# Reworking an Antibody Fv Against Bsl6731

The target is Bsl6731 protein from Brevundimonas, and the binder is an antibody Fv made of a VH and a VL chain.

Target sequence: MSDALPDRLSVDPDSPFHNAELLARGVGIRFKGEEKTNVEEYCVSEGWVRLAVGNRVDRRGKALTVKLQGPVEPFIKGE

Starting design, the first template: VH: QVQLQQPGAELVKPGASVKLSCKASGYTSTYYDMNWVKQRPGQGLEWIGNIFLYDGGINYNERFKSKATLTVDTSSSTAYMQLSSLTSDDSAVYYCAREELLPDISFYWGQGTLVTVSA VL: EIVMTQAAPSVPVTPGESVSISCRSSKSVLRSSFYSDLYWFLQRPGQSPQLLIYRVSDRASGVPDRFSGSGSGTAFTLRISRVEAEDVGVYYCLQSLVYTSTFGAGTKLELK

The predicted pose of the binder on its target:
């Protein structure tokens, strides 16, 4: 059985797609076949990631992100 | 490839101010920070602050809040750092360093400006 | 303020050896399970610094694959395999997760 990584996952604790238990295990993301290390949210079925823009925040204090379209492959690091 | 041009040296008197320039050329992304870094002779690197050119947001190292003022002139692609109330402790090389943030990080450094504070 | 500690001020090395340079943060620099804001720079004698590694383990463009970064939380390592003479200089870590961004004091890599 897979590790049940969800179709959509966010690091934002206020998001309905947040999952602290999964995030604590260490989640990696491949986007267009390349590991990206600044992913704040992904969706596999819709095929996108939100990449953090450095350490910048928006007016709500959340990470400033840019959404990019493409194939997404989440995985658990170290397994 | 981004290149950053800084004047090589500035000789200034104690108590005065100096405005250091950092002119960017070449292609860049739309999301970048301009960082400023101090290095005294034979010493390590000290982060002064940055400006996020996308929205003009500025962050200062608390130790430099009363010393440095960061600005940018987007029409000339030039960032500036003004250092005020100069003392001998301000004698150092000052680097600008442009950090392009997406899709992958690129970091471009100027050659540094040697500021010498001398009576 | 997060203090970045590079415990070794210098590391002697023979060309062809592999070495590791350590950097520790006084607090976690991990923003999320996806990344940490940890950089490595090299400053060769008489030159401006150059970026080697960003976000703990990502190599900057043009950096040879003999440079690698690893770590998480508060402990980070830069590894240089098959050291070459051009690798001599001072290596700095930088955290940029929490402003004020802070450099480590540097580790000088020396031949012999």
């Amino acid at each position: 059985m897979s590790d049940a990584l969800p179709d959509r996952l966010s690091v934002d604790p206020d998001s309905p797609f947040h999952n602290a238990e999964l995030l604590a295990r260490g989640v990696g993301i491949r986007f267009k076949g390349e590991e990206k290390t600044n992913v704040e949210e992904y969706c596999v079925s819709e095929g996108w990631v939100r990449l953090a823009v450095g350490n910048r925040v928006d007016r709500r204090g959340k990470a400033l992100t840019v959404k990019l379209q493409g194939p997404v492959e989440p995985f658990i690091k170290g397994e | 490839q981004v290149q950053l041009q800084q004047p090589g040296a500035e000789l200034v008197k104690p108590g005065a101010s100096v405005k250091l320039s950092c002119k960017a050329s070449g292609y860049t992304s739309t999301y970048y920070d301009m960082n400023w870094v101090k290095q005294r002779p034979g010493q390590g690197l000290e982060w002064i602050g940055n400006i996020f050119l996308y929205d003009g947001g500025i962050n200062y190292n608390e130790r430099f809040k009363s010393k440095a003022t960061l600005t940018v002139d987007t029409s000339s692609s030039t960032a500036y750092m003004q250092l005020s109330s100069l003392t001998s402790d301000d004698s150092a090389v000052y680097y600008c360093a442009r950090e392009e943030l997406l899709p992958d990080i690129s970091f471009y450094w100027g050659q540094g400006t040697l500021v010498t504070v001398s009576a | 303020e997060i203090v970045m500690t590079q415990a070794a001020p210098s590391v002697p090395v023979t060309p062809g050896e592999s070495v590791s340079i350590s950097c520790r943060s006084s607090k976690s620099v991990l923003r999320s399970s996806f990344y940490s804001d940890l950089y490595w720079f090299l400053q060769r004698p008489g030159q401006s610094p150059q970026l080697l590694i960003y976000r703990v383990s990502d190599r900057a463009s043009g950096v040879p694959d003999r440079f690698s970064g690893s770590g998480s939380g508060t402990a980070f390592t830069l590894r240089i395999s098959r050291v070459e003479a051009e690798d001599v200089g001072v290596y700095y870590c930088l955290q940029s997760l929490v402003y004020t961004s802070t450099f480590g004091a540097g580790t000088k890599l020396e031949l012999k």

Residues are numbered sequentially along each chain as shown. Every structure and every effect described here is a likely but unverified prediction from a structural model, not a measurement.

## VH Y31L with VL Y99Q

This round makes one substitution in each chain. In the template, VH Tyr31 in CDR-H1 packs against target Val53 and Val66, while VL Tyr99 in CDR-L3 only grazes target Asn55.

Predicted affinity is higher, and the pair becomes the new template. The contacts do not explain the gain. VH Leu31 meets Val53 and Val66 more lightly than the tyrosine did, and VL Gln99 makes only slight contact with Asn55 and Val57. Because the two substitutions arrive together, neither can be credited alone.

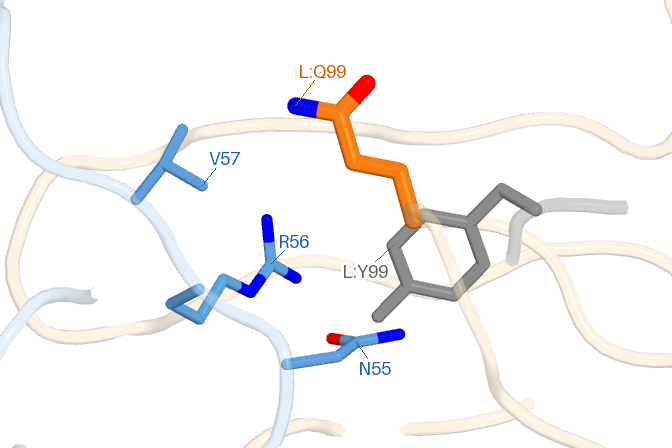
VL Y99Q beside target Asn55, Arg56 and Val57, with the old side chain in gray, the new one in orange and the target's residues in blue. Here and below, any dashes link polar atoms that lie close in one sampled model; some don't hold up in repeat predictions, and the text doesn't count them.

## VH L101R/L102N/D104L

All three substitutions fall in CDR-H3. VH Leu101 packs on target Val53 and Gly54, and VH Leu102 on Leu51, Val53 and Val66. VH Asp104 forms a salt bridge with target Lys36, although it also sits near the like-charged Glu34.

The result is a much lower predicted affinity, so the template stands. The model no longer places these three residues reliably against the target. A likely reason is that arginine and asparagine are too polar for a surface built largely of leucine and valine, though the loss of Asp104 may contribute.

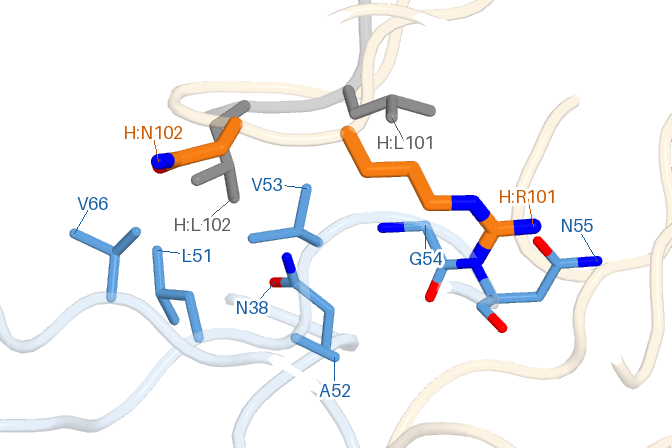
VH L101R and L102N, laid onto the earlier design's pose, near target Asn38, Leu51, Ala52, Val53, Gly54, Asn55 and Val66.

## VH D33Q

Here a single CDR-H1 residue changes. VH Asp33 forms a salt bridge with target Arg56, and glutamine gives up that negative charge while keeping a polar side chain.

With this substitution predicted affinity is higher, and VH Gln33 enters the template. It hydrogen-bonds to both Asn55 and Arg56 of the target. Around it, VH Asn59 and VL Gln99 also gain hydrogen bonds to Arg56, and VL Gln99 packs on that residue. The broader set of polar contacts plausibly outweighs the lost charge pair.

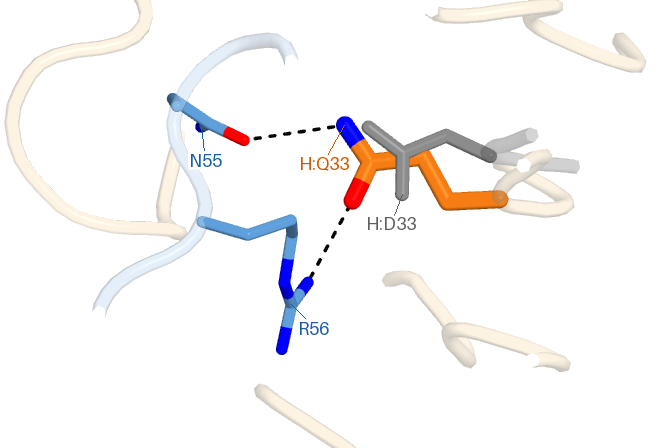
VH D33Q beside target Asn55 and Arg56.

## VL T100P

Another single substitution, this time in CDR-L3. VL Thr100 does little at the interface beyond brushing target Asn55.

Predicted affinity is much lower, and VL Thr100 is kept. The model gives no dependable placement for the proline. So slight a contact cannot account for so large a drop. Proline's rigid ring may instead disturb the shape of the loop, which also carries VL Gln99.

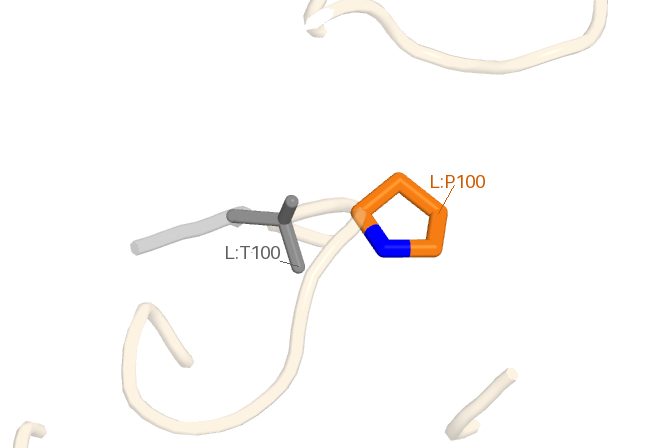
VL T100P, laid onto the earlier design's pose, with no target residue close enough to be drawn.

## VH G57D/S106I with VL F34L

VH Gly57 in CDR-H2 lies at the edge of target Arg56, touching it only lightly. VH Ser106 in CDR-H3 has no lasting contact with the target. VL Phe34 in CDR-L1 packs on target Leu23.

The three together give a higher predicted affinity and are carried forward. VH Asp57 now forms a salt bridge with Arg56, although VH Asn59 loses its hydrogen bond there. VL Leu34 still packs on Leu23, and VH Ile106 remains out of contact. The new pairing of opposite charges is the clearest candidate for the gain, but no variant separates it from the other two changes.

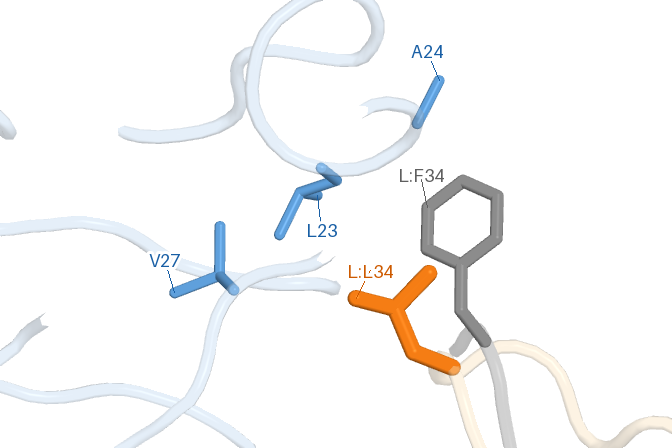
VL F34L beside target Leu23, Ala24 and Val27.

## VH L31K with VL R31V/S33G

VH Leu31 lightly touches target Val66. In CDR-L1, the side chain of VL Arg31 hydrogen-bonds to the backbone of Gly54 and Arg56 and packs on Asn55, while VL Ser33 hydrogen-bonds to target Glu40.

Modelled together, these substitutions leave predicted affinity much lower, and the template does not change. None of the three new residues has a trustworthy position at the interface. Part of the loss may be that valine and glycine have no side chain able to replace the hydrogen bonds of VL Arg31 and Ser33.

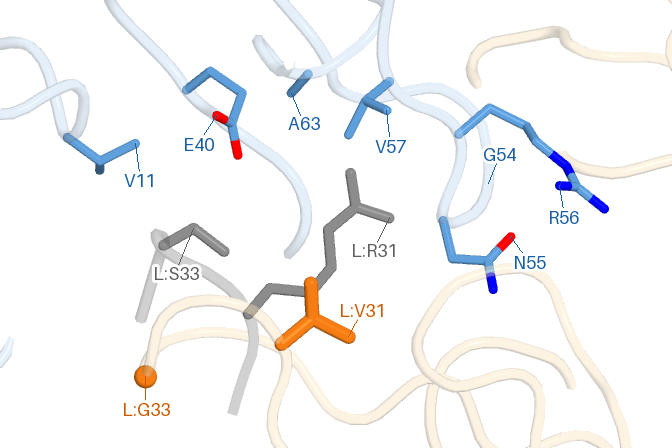
VL R31V and S33G near target Val11, Glu40, Gly54, Asn55, Arg56, Val57 and Ala63.

## VH Q33D/F52I with VL S32F

VH Gln33 hydrogen-bonds to target Asn55 and Arg56. VH Phe52 in CDR-H2 packs on Val53, Arg56 and Leu64, and VL Ser32 lightly touches Val11. This round returns position 33 to aspartate, now with VH Asp57 also present.

Predicted affinity is much lower, and all three template residues stay. The model cannot settle on a placement for the new ones. Isoleucine lacks the broad aromatic face of Phe52, which may weaken packing there, but the share of each substitution is unknown.

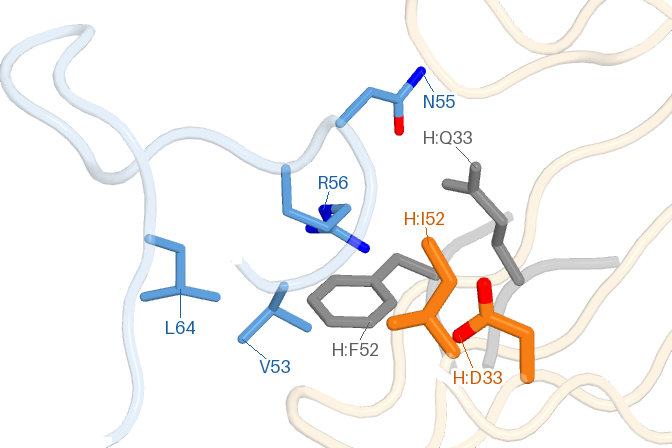
VH Q33D and F52I near target Val53, Asn55, Arg56 and Leu64.

## VH T30K with VL L30Q/Y35R/L97T

Only one of these four positions has a clear role in the template. VL Tyr35 in CDR-L1 packs on target Asn38 and hydrogen-bonds to Glu40. VH Thr30, VL Leu30 and VL Leu97 have no steady target contact.

Predicted affinity is higher, and all four substitutions join the template. VL Arg35 packs on Asn38 and Ala52, forms a salt bridge with Glu40 and uses its side chain to hydrogen-bond to the backbone of Gly54. Nearby, VL Ser33 gains packing on Leu23 and VL Leu34 on Val27, while VL Arg31 gives up its contacts with Gly54 and Asn55. The positive charge facing Glu40 probably helps. The other three new residues still make no steady contact, but their effects are not isolated.

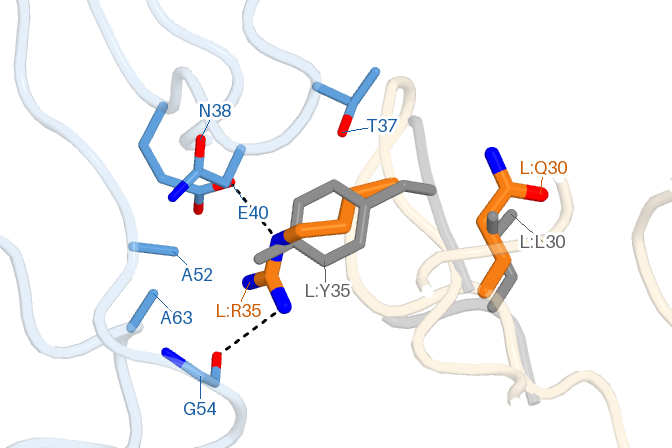
VL L30Q and Y35R near target Thr37, Asn38, Glu40, Ala52, Gly54 and Ala63.

## VH Q33Y/N50E with VL L34Q/R35Y

VH Gln33 hydrogen-bonds to target Asn55 and Arg56, and VH Asn50 to Arg56. VL Leu34 packs among Val11, Leu23 and Val27. VL Arg35 holds Glu40 through a salt bridge, packs on Asn38 and Ala52, and reaches the backbone of Gly54.

This combination has a much lower predicted affinity, so none of it is retained. No reliable arrangement emerges for the four new residues. A polar glutamine among three hydrophobic target residues looks unfavorable, but with four changes at once the cause stays open.

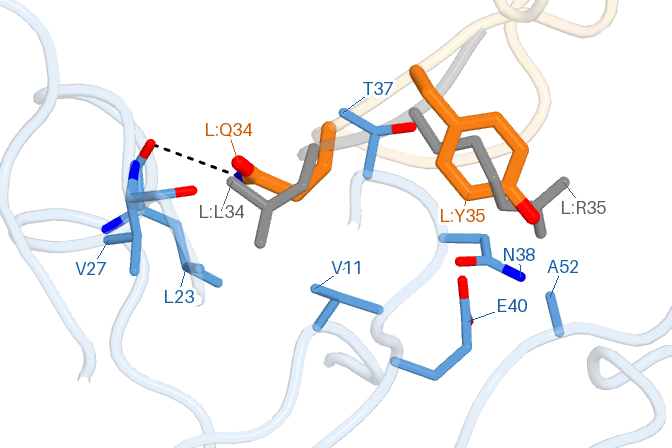
VL L34Q and R35Y near target Val11, Leu23, Val27, Thr37, Asn38, Glu40 and Ala52.

## VH L102D with VL Q99N

VH Leu102 packs on target Leu51, Val53 and Val66. The side chain of VL Gln99 hydrogen-bonds to Arg56 and to the backbone of Val57, and it packs on both residues.

Predicted affinity is much lower, leaving the template as it was. VH Asp102 retains only a faint touch on Val66. VL Asn99 keeps its hydrogen bonds to Arg56 and the Val57 backbone, and adds one between its own backbone and that of Asn55, but no longer packs on Val57. The contacts therefore point mainly to the charged aspartate in a hydrophobic patch, without proving it.

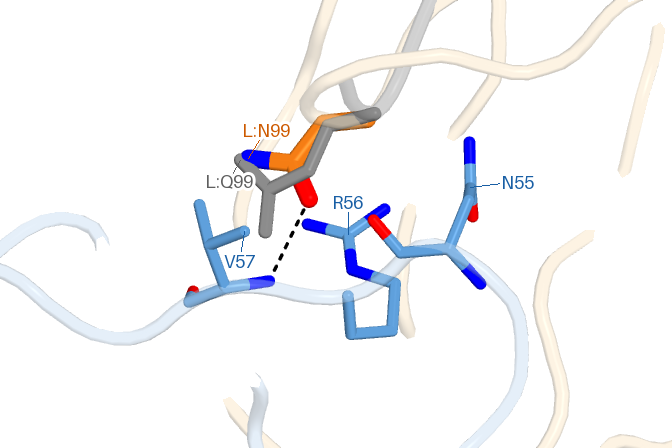
VL Q99N beside target Asn55, Arg56 and Val57.

## VH L31V/Q33N with VL L34V/Q99H

Before the change, VH Leu31 lightly touches target Val53 and Val66, and VH Gln33 hydrogen-bonds to Asn55 and Arg56. VL Leu34 packs on Val11, Leu23 and Val27, while VL Gln99 holds Arg56 and Val57.

The outcome is a much lower predicted affinity, and the template remains in place. VH Val31 does pack on Val53, but VH Asn33 keeps only the hydrogen bond to Arg56, VL Val34 packs on Asn55 instead of its former hydrophobic neighbors, and VL His99 has no steady contact. VH Tyr54 gains packing on Leu64, and the backbone of VL Thr97 a hydrogen bond to Asn55. VH Leu101 loses Gly54 and Arg56, and VL Ser32 loses Val11. The shorter side chains at VH 33 and VL 34 may be part of the problem.

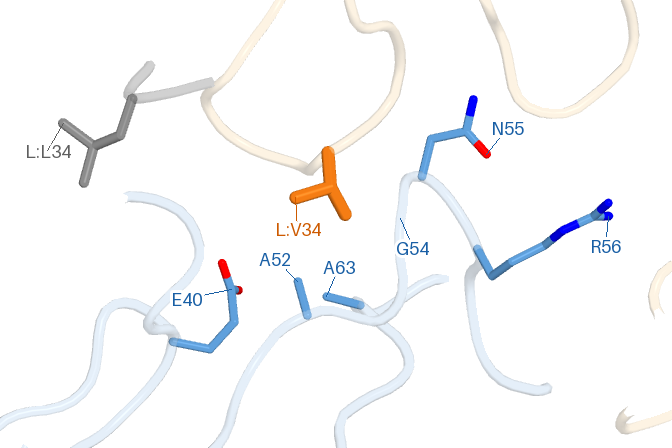
VL L34V, with the old binder laid onto the new pose, near target Glu40, Ala52, Gly54, Asn55, Arg56 and Ala63.

## VH L101Y with VL R35F

VH Leu101 packs on target Val53, Gly54 and Arg56. VL Arg35 provides the salt bridge to Glu40, along with its contacts to Asn38, Ala52 and the Gly54 backbone.

Predicted affinity is much lower, and both template residues are retained. VH Tyr101 still packs on Val53 and Gly54 but not Arg56. VL Phe35 merely skims Val11, Val39 and Glu40. Contacts also disappear between VH Leu102 and Val53, VL Ser33 and Leu23, and VL Leu34 and Val27. An uncharged phenylalanine cannot pair with Glu40, which probably accounts for some of the loss.

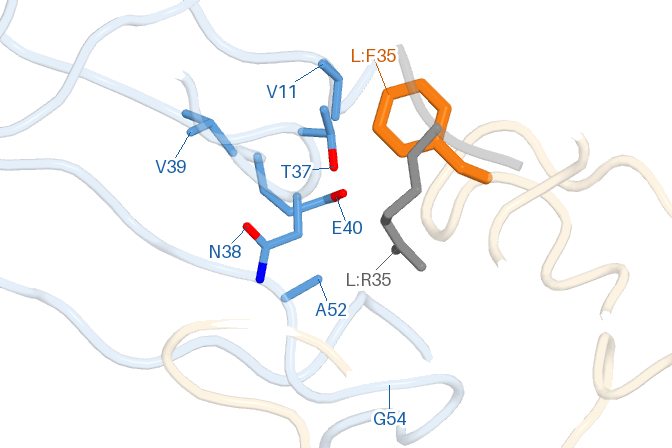
VL R35F near target Val11, Thr37, Asn38, Val39, Glu40, Ala52 and Gly54.

## VH Q33D/Y54F with VL S32P/Q99N

VH Gln33 and VL Gln99 both hydrogen-bond to target Arg56, with further bonds to Asn55 and the Val57 backbone respectively. VL Ser32 packs on Val11, and VH Tyr54 has no steady contact.

Predicted affinity is lower, though the drop is smaller than in the preceding round, and the template is unchanged. VH Asp33 forms a salt bridge with Arg56, but VL Pro32, VL Asn99 and VH Phe54 have no steady contact. VL Arg31 gains packing on Asn55 and VL Ser33 on Val11, while VH Leu101 loses Arg56, VL Ser33 loses Leu23 and VL Leu34 loses Val11. One regained charge pair apparently does not make up for the contacts lost elsewhere.

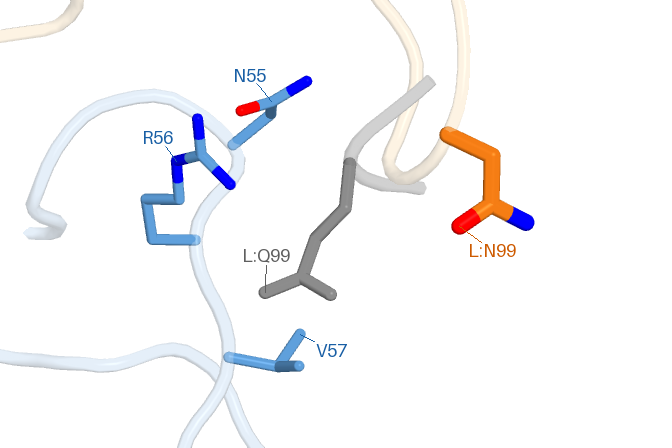
VL Q99N beside target Asn55, Arg56 and Val57.

## VH F52L/L101Y/L102F

These three VH residues form much of the hydrophobic contact. Phe52 packs on target Val53, Arg56 and Leu64; Leu101 on Val53, Gly54 and Arg56; and Leu102 on Leu51, Val53 and Val66.

Predicted affinity is much lower, and the original trio stays. The model is unsure where the replacements sit. Leucine and phenylalanine are still hydrophobic, so polarity alone is a poor explanation. Changed size and shape may matter more.

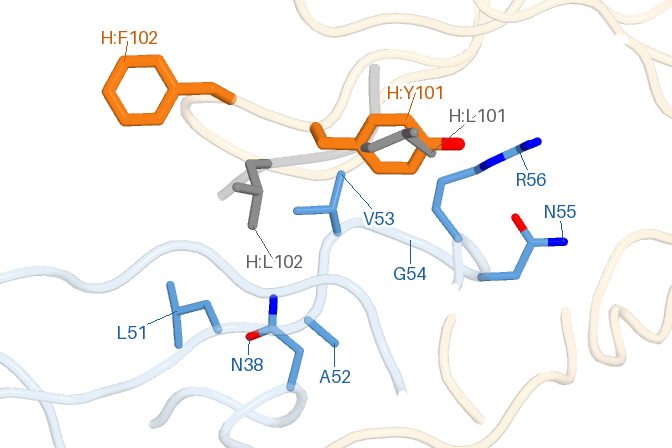
VH L101Y and L102F, laid onto the earlier design's pose, near target Asn38, Leu51, Ala52, Val53, Gly54, Asn55 and Arg56.

## VH L101S with VL R31Y/R35N

VH Leu101 packs on target Val53, Gly54 and Arg56, and VL Arg31 now packs on Ala63. VL Arg35 makes its salt bridge with Glu40 and its neighboring contacts.

Again predicted affinity is much lower, and the template keeps all three residues. The new side chains have no well-defined placement. Serine offers little hydrophobic surface and asparagine no charge for Glu40, so losses on both chains are plausible.

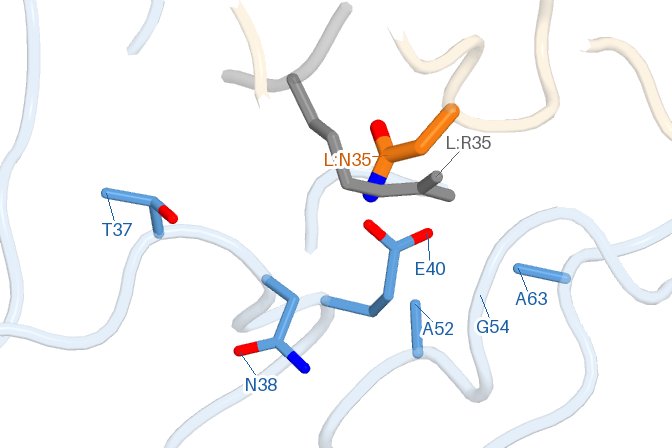
VL R35N, laid onto the earlier design's pose, near target Thr37, Asn38, Glu40, Ala52, Gly54 and Ala63.

## VH L31R with VL T97D

VH Leu31 lightly touches target Val53 and Val66, whereas VL Thr97 has no steady contact.

Predicted affinity is much lower, so neither substitution is adopted. VH Arg31 and VL Asp97 both lack steady contacts. VH Gln33 gains packing on Arg56, and VH Pro103 on Leu51 and Val53, but VH Leu102 loses those same two hydrophobic residues and VH Leu101 loses Gly54. A charged arginine probably suits the valine surface poorly, though the part played by VL Asp97 is unclear.

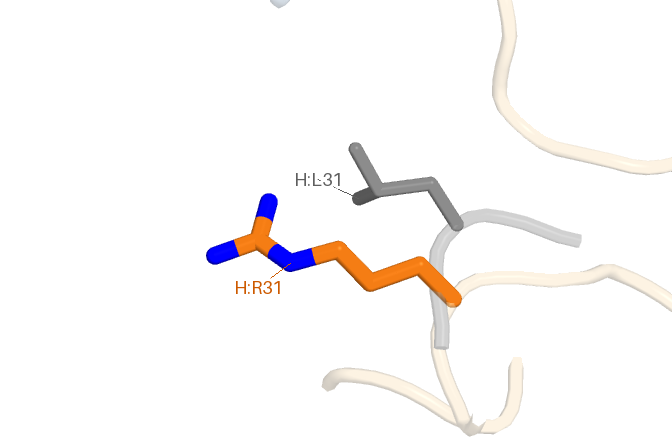
VH L31R, with the old binder laid onto the new pose and no target residue close enough to be drawn.

## The final design

The best design is the template formed by the VH T30K with VL L30Q/Y35R/L97T round. It also carries VH Y31L/D33Q/G57D/S106I and VL F34L/Y99Q. Its predicted affinity is much higher than that of the starting design.

Final design: VH: QVQLQQPGAELVKPGASVKLSCKASGYTSKLYQMNWVKQRPGQGLEWIGNIFLYDGDINYNERFKSKATLTVDTSSSTAYMQLSSLTSDDSAVYYCAREELLPDIIFYWGQGTLVTVSA VL: EIVMTQAAPSVPVTPGESVSISCRSSKSVQRSSLRSDLYWFLQRPGQSPQLLIYRVSDRASGVPDRFSGSGSGTAFTLRISRVEAEDVGVYYCLQSTVQTSTFGAGTKLELK

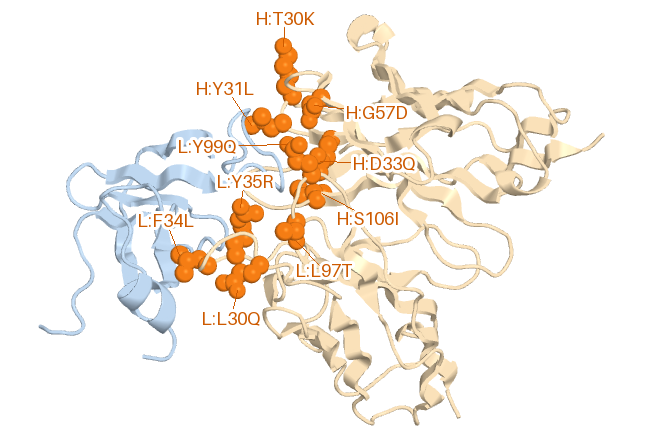
The whole final complex, with the target in pale blue, the binder in pale orange and the side chains that differ from the start as orange spheres.

## What this target wants from a binder

The predictions favor a hydrophobic center on VH. Leu101 and Leu102 cover target Leu51, Val53, Gly54, Arg56 and Val66, with Phe52 beside them reaching Leu64. Every round that alters these residues scores lower, whether the newcomer is polar, charged or simply a different hydrophobic shape, though always alongside other changes. At VH 31, a light-touching leucine is favored; lysine, arginine and valine appear only in weaker combinations.

Target Arg56 calls for polar and acidic partners. VH Gln33 is favored over aspartate by a direct, single comparison, while VH Asp57 supplies the negative charge and VH Asn50 a hydrogen bond. VL Gln99 reaches both Arg56 and the Val57 backbone. Asparagine and histidine there occur only in weaker combinations.

On VL, position 35 appears to need a long, positively charged side chain for Glu40, since tyrosine, phenylalanine and asparagine all accompany losses. Position 34 suits leucine against Val11, Leu23 and Val27. VL Arg55 and Asp58, never varied, hydrogen-bond to Thr37.

The clearest thing to avoid is proline at VL 100, which is tested alone. Polar or charged residues in the VH leucine patch come next, with the caution that no round isolates them.